The binder, a nanobody, covered a surface of two helices and their connecting loop on a WGR domain-containing protein from Agaricales. That surface mixed aromatic and aliphatic side chains with charged ones. Every structure and binding effect described here was computed, and none was measured.

Target sequence: MSSTKRSTKSGPKSRYQIIKDGWGSRTNFQYSYGLKMTPEDIEEGNRILEAFEEQEKLEWEEANKNK

Starting nanobody: QVQLVESGGGLVQAGGSLRLSCAASGRTFRLVMMGWFRQAPGKEREIVGAIRLYRDGTYYADSVRGRVTISRDYAQNTVYLQMNSLKPEDTAVYYCAAAGRRTENLEILESDVDYWGQGTQVTVSS

The two are predicted to dock like this:
Amino acid sequence: MSSTKRSTKSGPKSRYQIIKDGWGSRTNFQYSYGLKMTPEDIEEGNRILEAFEEQEKLEWEEANKNK
Amino acid sequence: QVQLVESGGGLVQAGGSLRLSCAASGRTFRLVMMGWFRQAPGKEREIVGAIRLYRDGTYYADSVRGRVTISRDYAQNTVYLQMNSLKPEDTAVYYCAAAGRRTENLEILESDVDYWGQGTQVTVSS
Repeated sequence: MSSTKRSTKSGPKSRYQIIKDGWGSRTNFQYSYGLKMTPEDIEEGNRILEAFEEQEKLEWEEANKNK
Repeated sequence: QVQLVESGGGLVQAGGSLRLSCAASGRTFRLVMMGWFRQAPGKEREIVGAIRLYRDGTYYADSVRGRVTISRDYAQNTVYLQMNSLKPEDTAVYYCAAAGRRTENLEILESDVDYWGQGTQVTVSS
């Protein structure tokens, strides 16, 4: 299990870290949402990941606004 | 962790129109489909239609095809059901449903539903 705080001064979690922390692999991420690894479903997965990335960015900004 | 709140139900005359709304709150970024089911008195609950949240794509049951439109507010996780040319047989409690898994044909089965609203009554008088 990672012990690195995601909201520290290193920046918000990357897409890679979001996937790894939550699902372990891109394939597991896709299958958890009923998505396949086809190009169309990968694009849908990317849109979901954009929402996770936005949430991570907002949380990082909140954690770092009182530097 | 998700709450769904329906609104817009009521009494309408046959041939009329109604727009239902479903507002989702909570951990909504885990959802990938939303839709509407209905249950008429003495009948099993049945799907009305569904919409993908992260790509274009809708599903409509044959009984309502051409008479309803599902749309989404891109600023909020709010899904709408516009119903036109209403018939007395459309009288039912309408339920908002949300799922964290995309289905192959976009038809949400009851077993796919992770969250339900409490329902809103639609009554179509002749």

Residues are numbered sequentially along each chain, without an antibody numbering scheme. Each candidate mutated the parent sequence, the best nanobody up to that point, and was compared with it.

## Candidate 1: R52Q

The predicted effect of R52Q was much weaker binding. In CDR2, Arg52 had formed a salt bridge with the target's Glu44, and with glutamine the nanobody could not be placed reliably. The lost positive charge was a plausible cause, and arginine stayed.

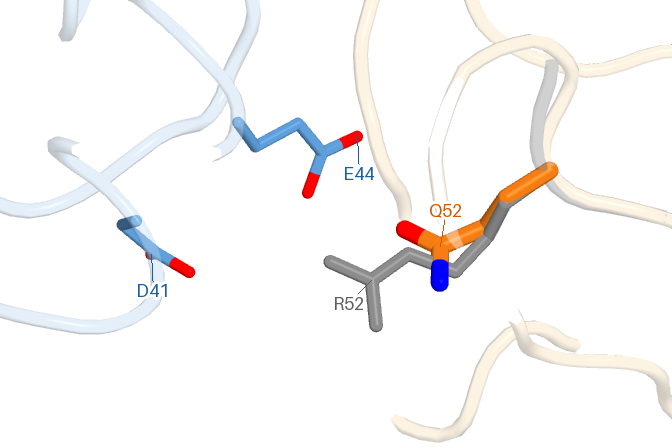
R52Q overlaid on the parent's pose near target Asp41 and Glu44, with the old side chain gray, the new one orange and target residues blue. In every panel, a dashed line is a polar contact in that particular model; some don't hold up in repeat predictions, and the text doesn't count them.

## Candidate 2: Y54M

The modelled effect of Y54M on binding was negative. Tyr54 in CDR2 had rested against target Arg47, Ile48 and Ala51, with a backbone hydrogen bond to Arg47. Methionine left the pose uncertain, perhaps because a flexible chain covers this helix face less well than a flat ring. The parent was retained.

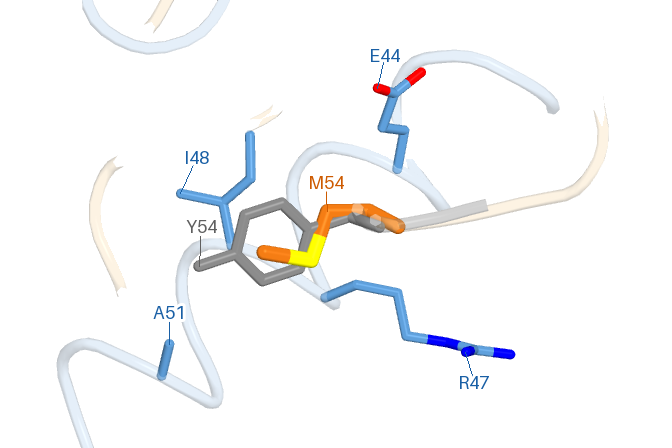
Y54M beside target Glu44, Arg47, Ile48 and Ala51.

## Candidate 3: V32L and L53N

Checked in silico, V32L with L53N looked like a major downgrade. Val32 in CDR1 had touched target Tyr33 and Ile48, while Leu53 in CDR2 had no consistent partner. No dependable pose emerged, so neither mutation could be singled out, and both were dropped.

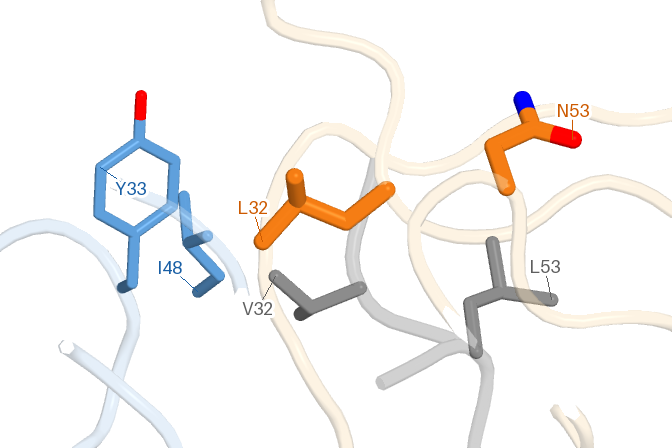
V32L and L53N, with target Tyr33 and Ile48.

## Candidate 4: Y54W and R55S

Under Y54W and R55S, the predicted affinity moved upward. Trp54 lacked tyrosine's backbone hydrogen bond but kept its packing partners and added target Glu44. Arg55 had touched Glu40 and Glu44 and bonded to the Glu40 backbone, whereas Ser55 touched and hydrogen-bonded to Glu44.

Elsewhere, binder Phe29 gained a backbone hydrogen bond to target Tyr33, and binder Val32 lost contact with Ile48. A broader ring beside a smaller neighbor may have fitted the helix better, though the credit could not be divided. This became the parent sequence.

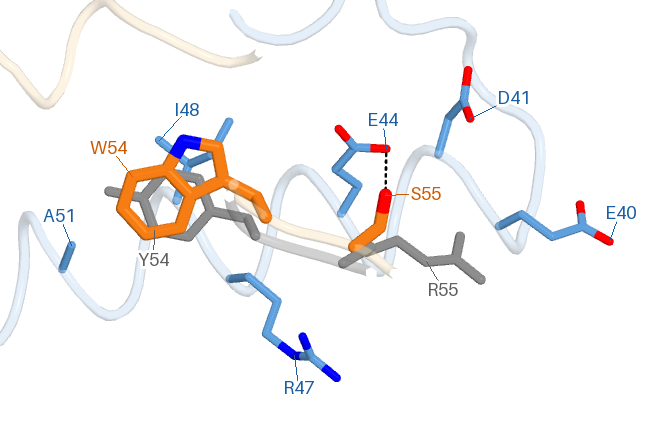
Y54W and R55S among target Glu40, Asp41, Glu44, Arg47, Ile48 and Ala51.

## Candidate 5: R30D and G100K

R30D in CDR1 with G100K in CDR3 was predicted to strengthen binding. Before and after, position 30 only grazed target Tyr33, and position 100 grazed Ser32 and Tyr33. Target Glu44 gained a salt bridge from binder Arg52 and lost its hydrogen bond from Ser55. The mutated residues' own contacts did not explain the gain. Both were carried forward.

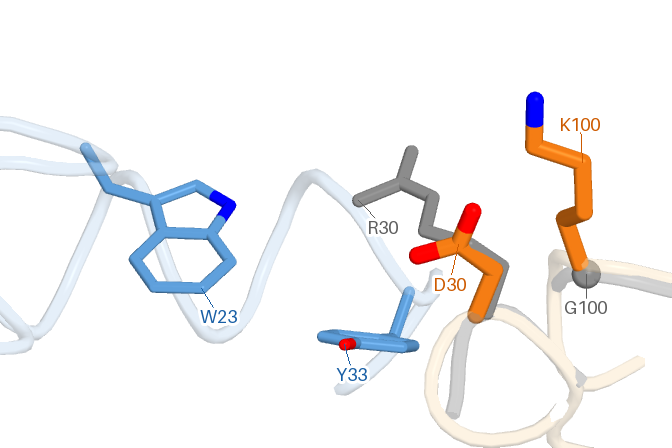
G100K and R30D, with target Trp23 and Tyr33.

## Candidate 6: F29Y and K100V

The computed effect of F29Y with K100V was strongly negative. Tyr29 in CDR1 kept phenylalanine's backbone bond to target Tyr33 and its contacts with Ala51, Phe52 and Gln55, and added a hydrogen bond to Gln55. Valine at 100 remained as peripheral as lysine, and target Glu44 traded binder Arg52 for Ser55. These contacts did not account for so large a loss, and the pair was discarded.

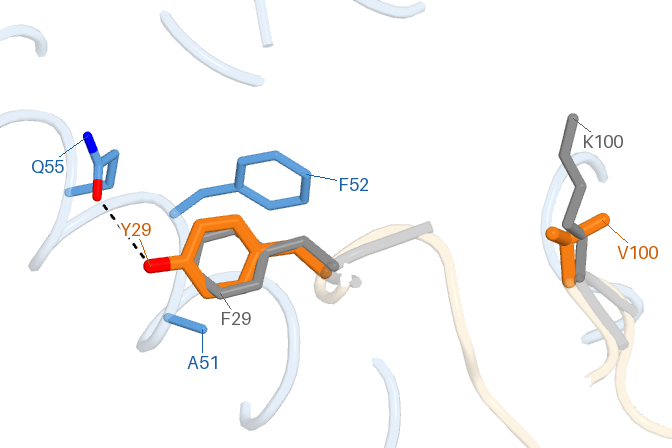
F29Y and K100V, with target Ala51, Phe52 and Gln55.

## Candidate 7: F29L

In silico, F29L looked like an upgrade. Leucine preserved the backbone bond to target Tyr33 and the packing against Ala51 and Phe52, but no longer reached Gln55. Binder Ser55 regained its bond to Glu44 as the Arg52 salt bridge disappeared. A compact hydrophobic side chain may have sat more comfortably here than a ring. Leu29 joined the parent sequence.

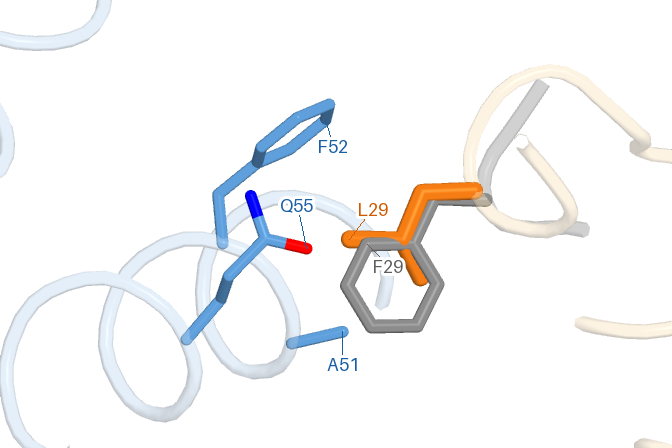
F29L against target Ala51, Phe52 and Gln55.

## Candidate 8: S55N

Under S55N, the modelled affinity moved downward. Like serine, asparagine touched target Glu44 and hydrogen-bonded to it, so the contacts offered no explanation. The larger amide may simply have been harder to accommodate. Serine stayed.

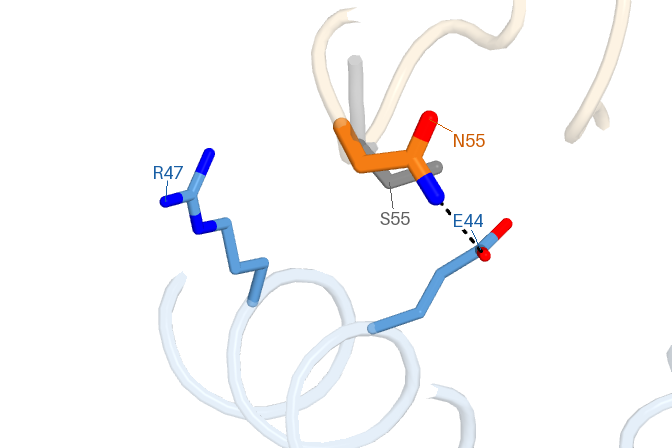
S55N near target Glu44 and Arg47.

## Candidate 9: S55R and R101N

The predicted result of S55R with R101N was far weaker binding. Ser55 had bonded to target Glu44, while Arg101 in CDR3 had lain against Tyr33 and hydrogen-bonded to the backbone of Tyr31 and Ser32. With both replaced, the model settled on no trustworthy arrangement. This candidate alone could not apportion the loss, and the parent stood.

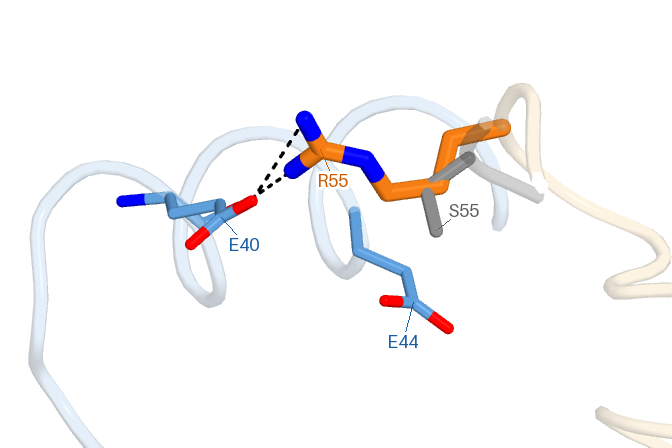
S55R near target Glu40 and Glu44.

## Candidate 10: D30S

The computed effect of D30S on binding was neutral. Aspartate and serine both merely brushed target Tyr33, which suggested that a negative charge at this edge of the interface mattered little. The parent kept Asp30.

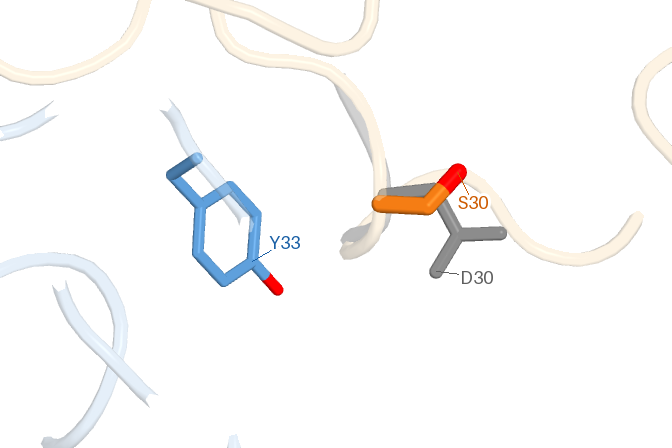
D30S beside target Tyr33.

## Candidate 11: L29A and V32I

Checked computationally, L29A with V32I looked like a steep downgrade. Ala29 held the backbone bond to target Tyr33 and still touched Phe52, but lost Ala51. Ile32 added target Leu35 to valine's Tyr33 contact, and binder Arg52 recovered its salt bridge with Glu44. Alanine may have left the hydrophobic patch underfilled, although isoleucine could also have contributed. Neither was kept.

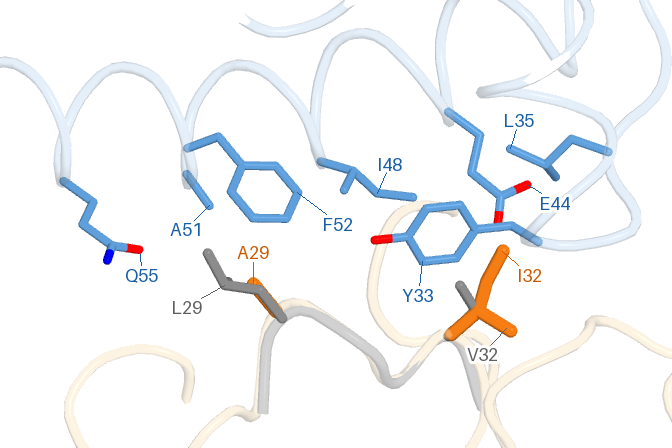
L29A and V32I among target Tyr33, Leu35, Glu44, Ile48, Ala51, Phe52 and Gln55.

## Candidate 12: L29R

Under L29R, the computed affinity fell sharply. Arginine touched target Ala51 and Phe52, as leucine had, and also reached Gln55, but the backbone bond to Tyr33 was gone. Placing a charge against nonpolar side chains was probably costly. Leucine remained.

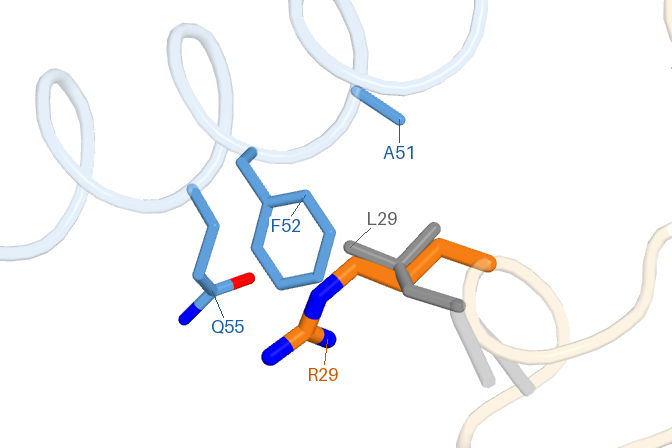
L29R against target Ala51, Phe52 and Gln55.

## Candidate 13: S55D and R102Q

S55D with R102Q was expected to weaken binding greatly. Arg102 in CDR3 had formed salt bridges with target Asp41 and Glu44, lain against Leu35 and made a backbone-to-backbone hydrogen bond with Tyr33. Ser55 had also bonded to Glu44. The candidate could not be positioned with confidence. Adding an acid and removing a base near those carboxylates could each have hurt, and the parent was unchanged.

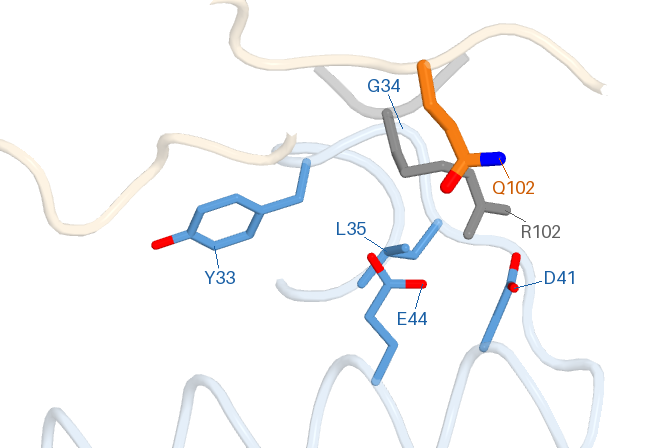
R102Q overlaid on the parent's pose, with target Tyr33, Gly34, Leu35, Asp41 and Glu44.

## Candidate 14: L29Q

The modelled effect of L29Q was heavily negative. Glutamine reproduced leucine's contacts with target Ala51 and Phe52, along with the backbone bond to Tyr33. Since the partners were the same, the loss pointed to chemistry: a polar amide probably paid to shed water against this nonpolar patch. Leucine was retained.

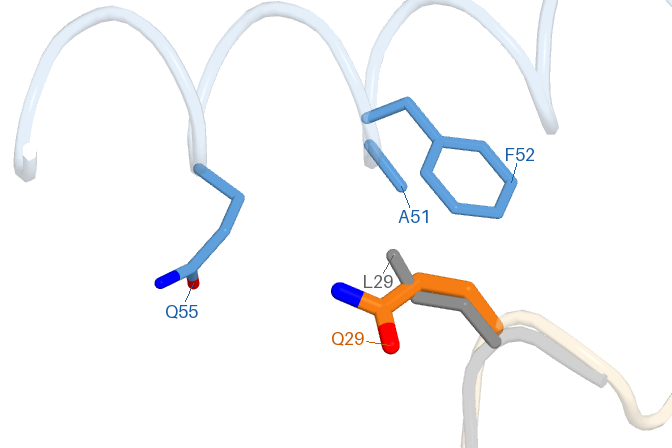
L29Q against target Ala51, Phe52 and Gln55.

## Candidate 15: W54E

Tested in silico, W54E looked like a severe downgrade. Trp54 had spanned target Glu44, Arg47, Ile48 and Ala51, and glutamate yielded no reliable pose. It removed the broad ring and would have brought a negative charge near Glu44, either of which could explain the loss. Tryptophan stayed.

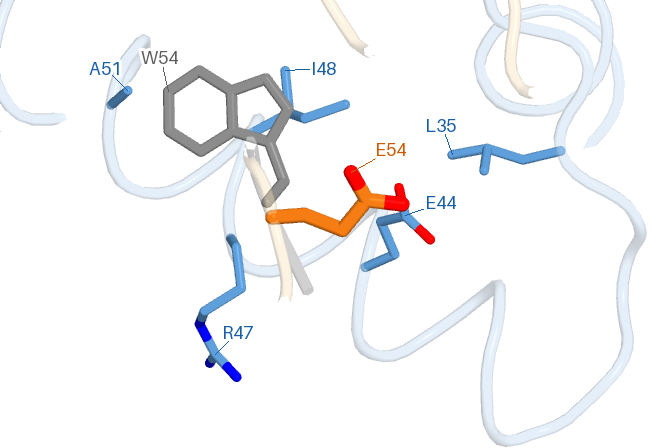
W54E overlaid on the parent's pose, with target Leu35, Glu44, Arg47, Ile48 and Ala51.

## Candidate 16: R101N

Under R101N alone, the predicted affinity dropped steeply. Asparagine still touched target Tyr33, but exchanged arginine's hydrogen bonds to the Tyr31 and Ser32 backbone for bonding to the Gly34 backbone. It was probably too short to reach the original partners. This mutation could therefore have sufficed for the loss in candidate 9, and it was not kept.

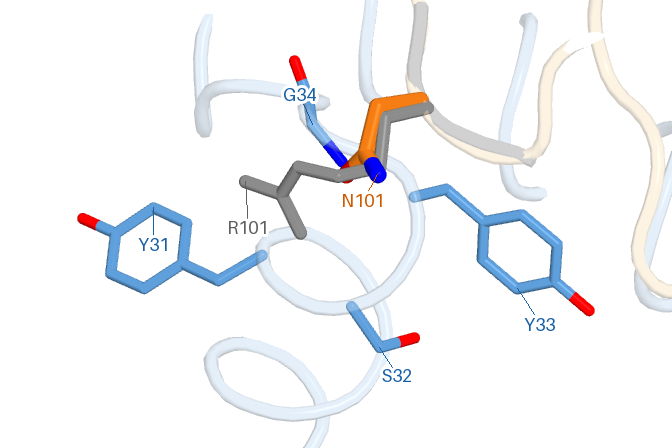
R101N beside target Tyr31, Ser32, Tyr33 and Gly34.

## The resulting design

Candidate 7 was the best overall, carrying F29L, R30D, Y54W, R55S and G100K. It was predicted to bind far better than the starting nanobody, with a confidently modelled interface.

Final nanobody: QVQLVESGGGLVQAGGSLRLSCAASGRTLDLVMMGWFRQAPGKEREIVGAIRLWSDGTYYADSVRGRVTISRDYAQNTVYLQMNSLKPEDTAVYYCAAAKRRTENLEILESDVDYWGQGTQVTVSS

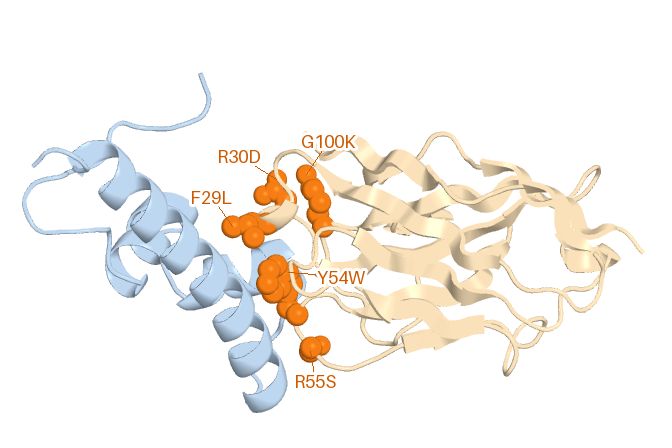
The whole final complex, with the target pale blue, the nanobody pale orange and side chains that differ from the start as orange spheres.

## What the target favored

On the target's hydrophobic patches, the predictions favored leucine at binder position 29, against Ala51 and Phe52, and a large aromatic at 54, across Glu44, Arg47, Ile48 and Ala51. The best design paired Trp54 with a small Ser55 bonded to Glu44. Binder Val32 rested against target Tyr33, and both candidates that enlarged it fared badly, though each carried a second mutation.

In CDR3, the favored design used Arg101 to reach the target's Tyr31 and Ser32 backbone, Arg102 to pair with Asp41 and Glu44, and Glu104, never varied, to pair with Lys36. Binder Arg52 was also worth preserving, although its salt bridge came and went. Position 30 tolerated either aspartate or serine.

The predictions argued against polar or charged side chains at binder position 29, methionine or glutamate at 54, asparagine at 55, and shorter neutral replacements for the interface arginines at 52 and 101. Extra contacts were an unreliable guide, and matching side-chain size and polarity to each patch appeared to matter more.